# Substitutions in a minibinder against an Arthrobacter glutaredoxin family protein

The target is a glutaredoxin family protein from an unclassified Arthrobacter.

Target sequence: MTGAVEVFCRTGCGKCSAVRRWLAGLGHPVRMHDVTRDPEAAKRLAELGFTTLPALLTPDGRASAGSDPRTLADQLPMLKTARTDTEPGAPR

Starting minibinder: SGSSEDSPEEIISWVTSLIAVHLDENSDKFKKAVKKVASEIEKKGLTGDKAYDAAMAYIKKALAS

Predicted complex (target, then binder):
């Protein structure tokens, strides 16, 4: 998997924007999916079974949702580490 | 929640939890970072997205060092 962390968000979600900044600061590529503007993103979020935002899907296939960074990091170990070991040709 | 009107207290709590992912909660660096973020939000009366933006700009600087 070449991969961005996929972040499901909605318009006006401050935590979603903060998560984007968090991941960028760690050097992880990020793809934002606004479920209020993108029907396919809304469908994917429903298929994952999440009802809260932000919801994250990491390239290793793990997914988690919720507002608490410690909980997200517990479910998505990638959030605890910098990008150096996840992508050949590290994204910029 | 997903609203731009998260309270300053909620935002500070969220950001504190984020800093705790990366810094030892017992360290002076952690304590300073939390106090600085809380002070910036409270002093400037920031709410919603502006509070998150200010907090994350500071955290980005702190984590880069």
């Amino acid at each position: 998997m070449t991969g961005a962390v996929e972040v499901f968000c909605r318009t006006g979600c401050g935590k979603c924007s903060a998560v984007r900044r968090w991941l960028a600061g760690l050097g992880h590529p990020v793809r934002m999916h606004d479920v209020t503007r993108d029907p396919e993103a809304a469908k994917r979020l429903a298929e994952l079974g999440f009802t809260t935002l932000p919801a994250l899907l990491t390239p290793d296939g793990r997914a988690s949702a919720g507002s608490d960074p410690r909980t997200l990091a517990d479910q998505l170990p990638m959030l605890k580490t910098a990008r150096t070991d996840t992508e050949p040709g590290a994204p910029r | 929640s997903g609203s731009s009107e998260d309270s300053p207290e909620e935002i500070i709590s969220w950001v504190t939890s984020l800093i705790a992912v990366h810094l030892d909660e017992n360290s002076d660096k952690f304590k300073k970072a939390v106090k600085k973020v809380a002070s910036e939000i409270e002093k400037k009366g920031l709410t919603g997205d502006k509070a998150y933006d200010a907090a994350m700009a500071y955290i980005k600087k702190a984590l880069a060092s």

All structures and binding outcomes described here are computed predictions, not measurements.

## G48W

The first mutant, G48W, is predicted to strengthen binding. Gly48, in the binder's third helix, has no stable contact with the target, whereas tryptophan lies against target Gly14 and Lys15. A helical glycine leaves backbone exposed, which plausibly suits a broad, flat ring.

The binder also shifts: its Asp49 gains a hydrogen bond to target Ser17 and its Tyr52 engages target Arg21, while its Asp6 loses a salt bridge to target Lys15. This mutant becomes the incumbent, the design on which further substitutions are made and judged.

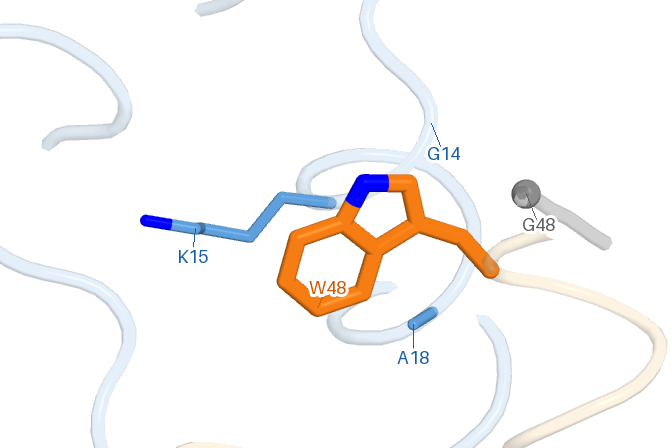
G48W beside target Gly14, Lys15 and Ala18, with the old binder overlaid on the new pose, the old residue gray, the new one orange and target residues blue. Throughout, dashed lines are the polar contacts of just the one model drawn; only those that persist from model to model count as bonds in the text.

## L18V

Predicted affinity decreases with L18V. In the binder's first helix, Leu18 rests against target Trp22, and valine touches both Trp22 and Pro69. Contact survives, so the cost may lie in a poorer fit of the shorter, branched side chain, or in the salt bridge lost between binder Asp49 and target Arg21. Leu18 stays.

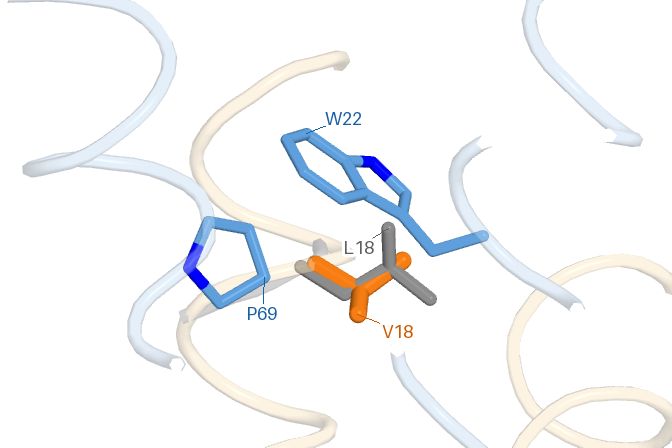
L18V with target Trp22 and Pro69, the old binder overlaid on the new pose.

## H22Y and L63Q

Together, H22Y and L63Q are predicted to improve binding. His22, in the binder's first helix, only grazes target Trp22. Tyrosine hydrogen bonds to that residue, leans on target Thr81 and forms a backbone hydrogen bond with target Thr84. In the third helix, Gln63 brushes target Ala82 and Thr84, where leucine had no lasting contact.

The contacts suggest that tyrosine matters more, but neither substitution is tested alone. Both enter the incumbent.

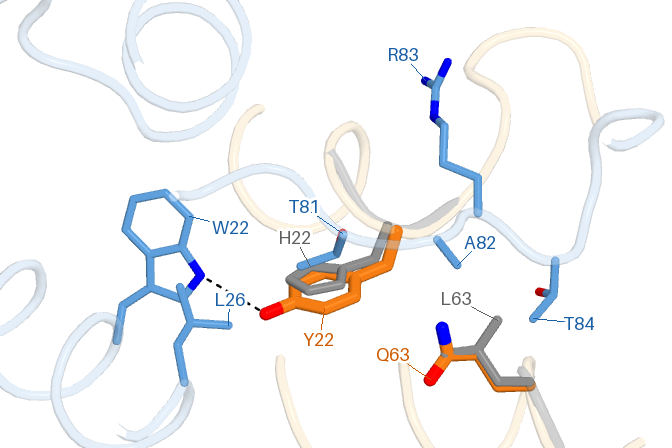
H22Y and L63Q near target Trp22, Leu26 and Thr81 to Thr84, with the old binder superimposed on the new pose.

## Y52D

Y52D is predicted to weaken binding greatly. Tyr52, in the binder's third helix, lies against target Arg21 and Trp22 and hydrogen bonds to the arginine's backbone. Aspartate replaces all this with a salt bridge to Arg21, and some first-helix contacts vanish too. A charge pair apparently cannot make up for the ring's packing, and the incumbent keeps tyrosine.

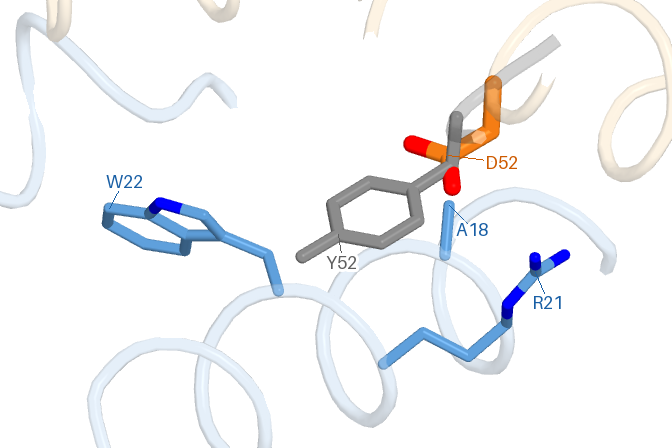
Y52D facing target Ala18, Arg21 and Trp22.

## L23V

L23V is predicted to be harmless, though it brings no gain and is not kept. The binder's loop residue Leu23 skims target Arg83, Thr84 and Asp85, while valine holds no contact. Those glancing touches seem to contribute little.

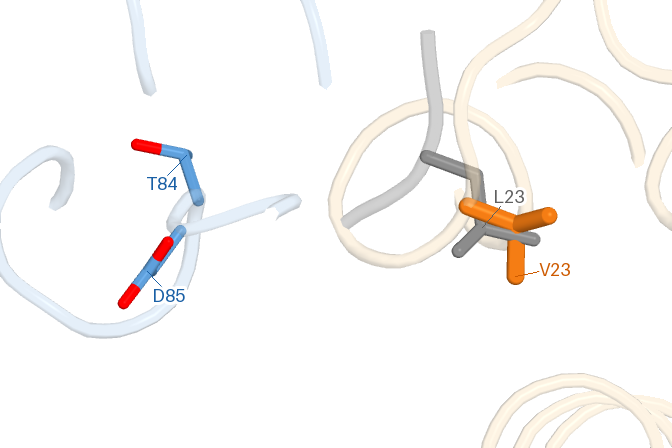
L23V near target Thr84 and Asp85.

## W48S

Predicted affinity is much lower with W48S. Where tryptophan covers target Gly14 and Lys15, serine only just reaches Gly14 and Ala18. The small polar side chain probably leaves most of this patch uncovered, so the binder retains Trp48.

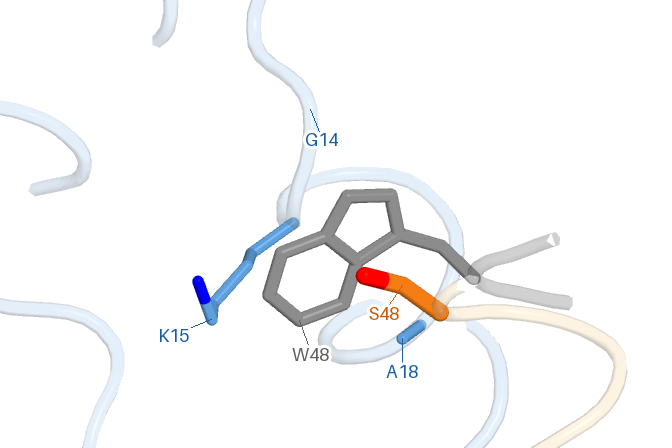
W48S opposite target Gly14, Lys15 and Ala18.

## D24N

D24N leaves predicted affinity essentially unchanged. Asp24, in the binder's loop, sits against target Asp85 and Thr86, and asparagine keeps only a faint touch on Asp85. Removing a negative charge beside another may offset the lost contact, or the position may simply matter little. The incumbent stands.

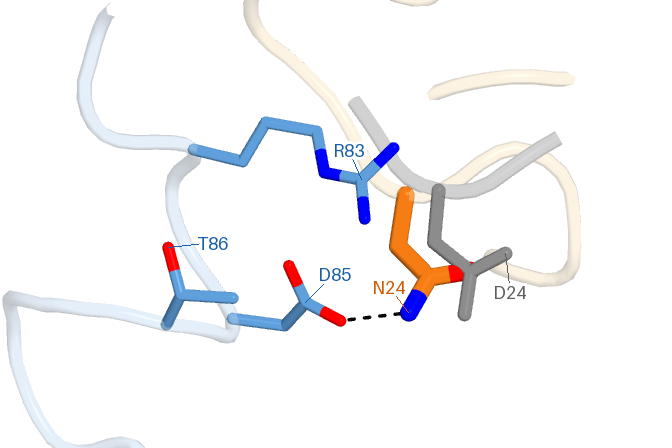
D24N alongside target Arg83, Asp85 and Thr86.

## W48Y

The W48Y mutant is predicted to impair binding and is set aside. Tyrosine meets target Gly14 and Lys15 just as tryptophan does, although binder Ala20 and Val21 lose contact with target Arg83 and Thr81. The penalty is smaller than with serine, suggesting that an aromatic ring helps and the larger indole helps more.

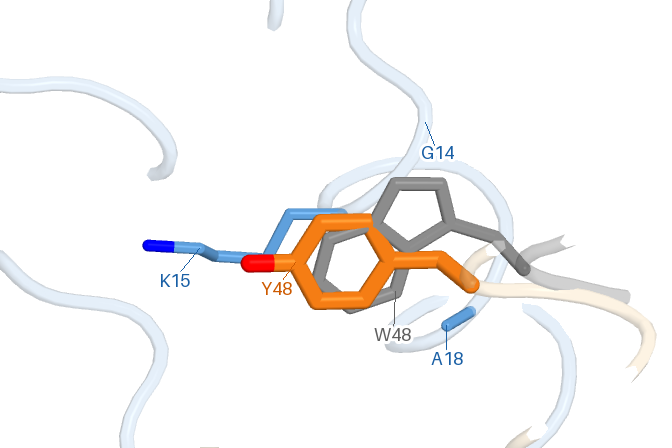
W48Y beside target Gly14, Lys15 and Ala18.

## L18R

L18R is predicted to be very harmful. Binder Leu18 nestles against target Trp22 and Pro69, but the arginine mutant cannot be placed reliably, so its contacts are unknown. A likely cause is the cost of forcing a long, charged side chain into a nonpolar site. Leucine remains.

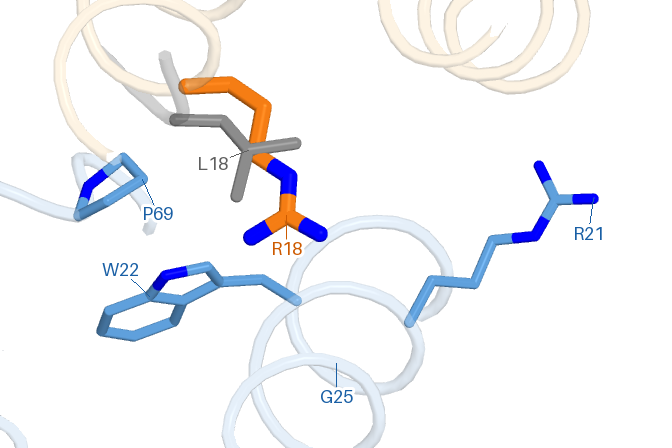
L18R with target Arg21, Trp22, Gly25 and Pro69.

## Y22I and Y52N

Predicted affinity decreases sharply when Y22I and Y52N are combined. Binder Ile22 keeps none of tyrosine's contacts with target Trp22, Thr81 and Thr84. Binder Asn52 touches target Ala18 and Trp22 but gives up the hold on Arg21, and the pose moves. Either lost ring could be responsible, and neither substitution is adopted.

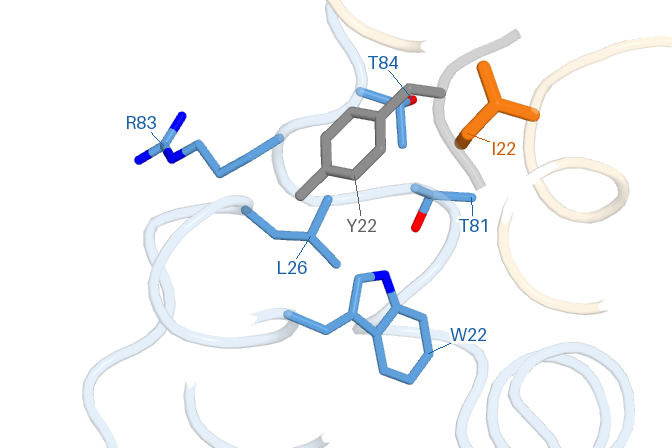
Y22I near target Trp22, Leu26, Thr81, Arg83 and Thr84.

## D49Y

D49Y is predicted to weaken binding. From the binder's third helix, Asp49 hydrogen bonds to target Ser17 and forms a salt bridge with target Arg21. Tyrosine merely rests against the arginine. This polar spot appears to prefer a compact carboxylate to a ring, and aspartate stays.

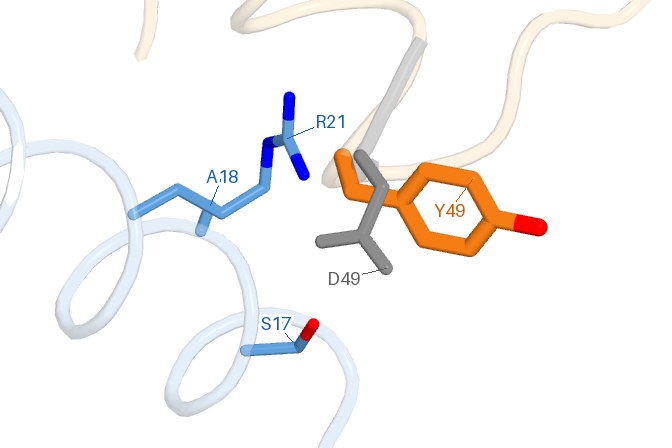
D49Y facing target Ser17, Ala18 and Arg21.

## L23M

With L23M, predicted affinity is about the same. Leucine's light contacts with target Arg83 to Asp85 give way to a hydrogen bond from methionine's backbone to Arg83. That bond brings no evident benefit, perhaps because it joins loops that could be mobile. The incumbent is unchanged.

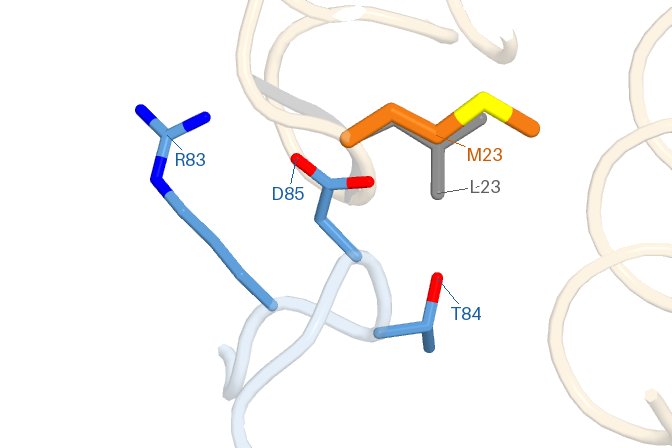
L23M beside target Arg83, Thr84 and Asp85.

## L23R

L23R is predicted to impair binding. Arginine lies against target Asp85 and forms a salt bridge with it, where leucine only skims the surface. The contacts do not explain the loss, and they show that a new salt bridge need not mean a better design. The binder keeps Leu23.

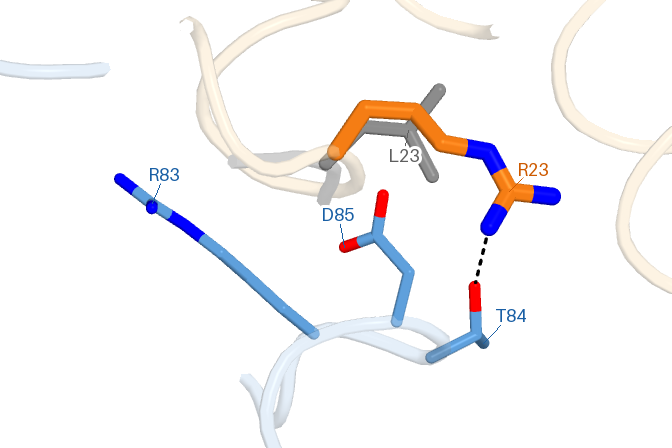
L23R next to target Arg83, Thr84 and Asp85.

## Q63K

Q63K is predicted to be neutral and is not carried forward. Binder Gln63 makes marginal contact with target Ala82 and Thr84, and lysine makes none that lasts. Glutamine thus seems dispensable, which indirectly supports H22Y as the main source of the earlier paired gain.

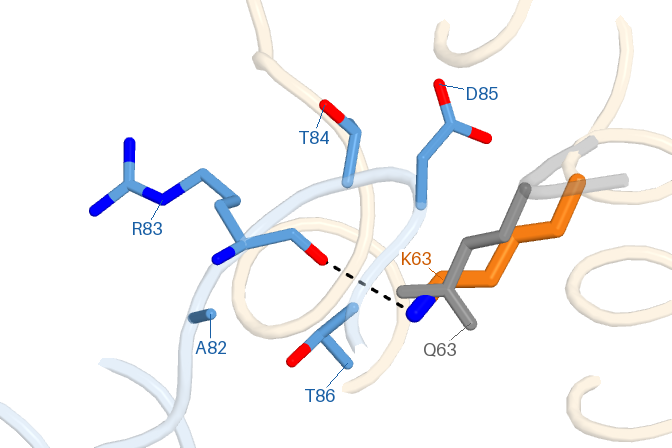
Q63K with target residues Ala82 to Thr86.

## L23K and K29N

Predicted affinity is lower for the mutant carrying L23K and K29N. The binder's Leu23 and its second-helix Lys29 both graze target Asp85, and neither replacement engages the target. Binder Ala20 and Val21 also let go of target Arg83 and Thr81. The effect cannot be assigned to either substitution, and both are dropped.

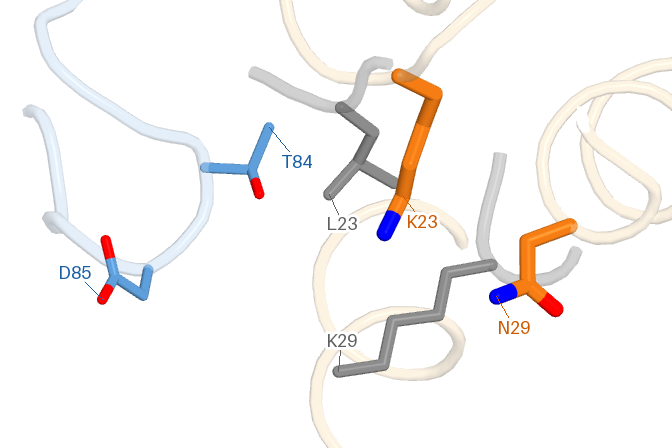
L23K and K29N near target Thr84 and Asp85.

## Y22H and W48G

Restoring the starting residues with Y22H and W48G is predicted to weaken binding severely. Histidine loses the hydrogen bonds to target Trp22 and Thr84, and glycine no longer covers target Gly14 and Lys15. Binder Trp14 also slips off target Lys15 and Val19. The result fits the earlier gains without separating their shares, and the incumbent holds.

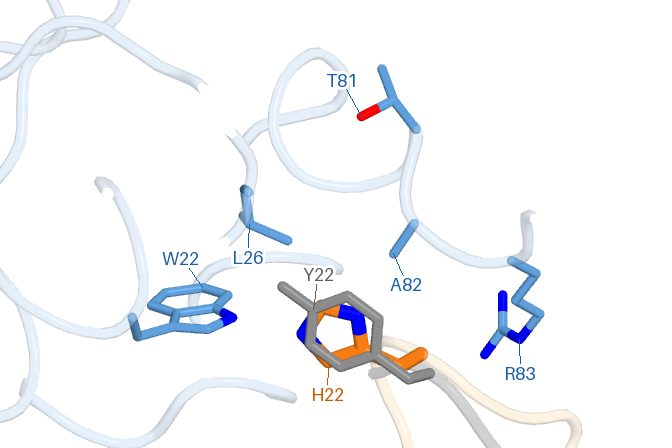
Y22H among target Trp22, Leu26 and Thr81 to Arg83.

## W48P and Q63L

The pair W48P and Q63L is predicted to be very harmful and is discarded. Proline still touches target Gly14 but not Lys15, and leucine loses glutamine's faint contacts with target Ala82 and Thr84. Given the serine and tyrosine mutants, removal of binder Trp48 is the likelier cause.

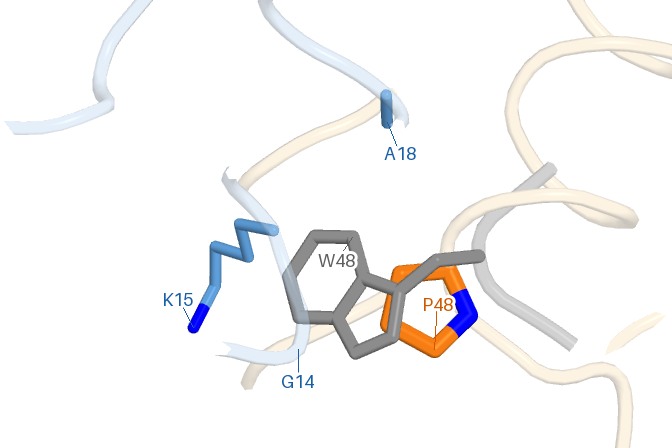
W48P opposite target Gly14, Lys15 and Ala18.

## D53H

Predicted affinity increases with D53H. Asp53, in the binder's third helix, forms a salt bridge with target Arg21, which histidine hardly reaches. The pose shifts, and binder Asp49 now lies against that arginine, while contacts with target Thr81 and Arg83 are lost.

These changes offer no clear explanation, though Arg21 may settle better with Asp49 as its main partner. D53H joins the incumbent.

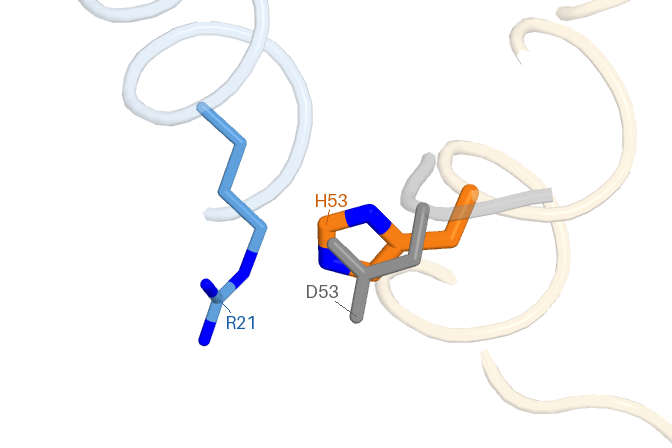
D53H beside target Arg21.

## L18M

L18M is predicted to impair binding. Methionine contacts target Trp22 and Pro69 as leucine does, and neighboring binder residues even gain contacts, so the reason is not evident. Leucine's shape may fit better, or the more flexible methionine may cost more to immobilize. Leu18 is retained.

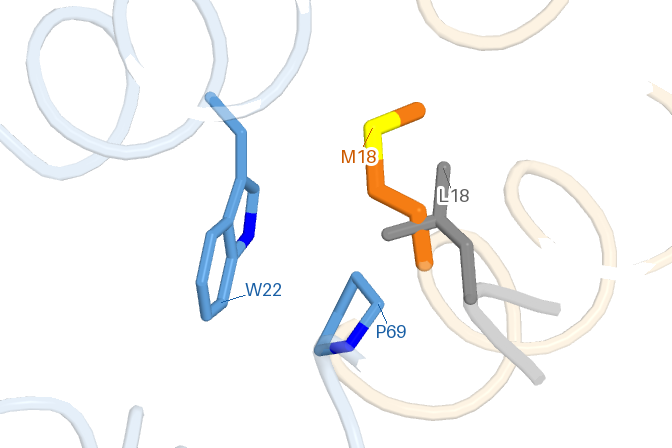
L18M with target Trp22 and Pro69.

## The final design

The best design overall carries H22Y, G48W, D53H and L63Q. Its predicted affinity is much higher than that of the starting minibinder, and its interface is modelled with confidence.

Final sequence: SGSSEDSPEEIISWVTSLIAVYLDENSDKFKKAVKKVASEIEKKGLTWDKAYHAAMAYIKKAQAS

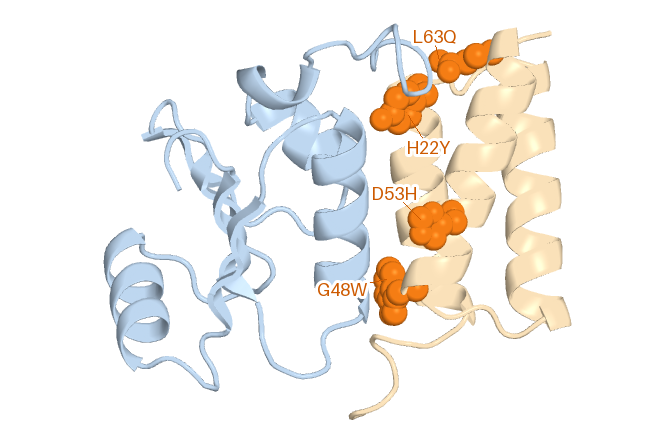
The whole final complex, with the target pale blue, the binder pale orange and side chains that differ from the start as orange spheres.

## What this target wants from a binder

The predictions favor large aromatic side chains along the target helix that carries Gly14 to Trp22. Binder position 48 does best with tryptophan over target Gly14, Lys15 and Ala18. Binder position 52 favors tyrosine against target Arg21 and Trp22. Tyrosine at binder position 22, hydrogen bonded to target Trp22, also appears useful, although that evidence comes only from paired substitutions.

Among these rings, the predictions favor leucine at binder position 18, against target Trp22 and Pro69, and aspartate at 49, paired with target Ser17 and Arg21. At binder position 53, histidine is preferred to another aspartate.

Other binder residues take part in the modelled interface but are never varied. Trp14 and Val21 contact target Pro69, Ser17 hydrogen bonds to target Asp68, and Glu10 and Glu25 form salt bridges with target Lys15 and Arg70, respectively.

The predictions argue against shrinking binder Trp48 or Tyr52, putting a ring in place of Asp49, or replacing Leu18, especially with arginine. Further substitutions at binder positions 23, 24, 29 and 63, which face the target's C-terminal tail, are predicted to be neutral or harmful, even when they add a hydrogen bond or salt bridge.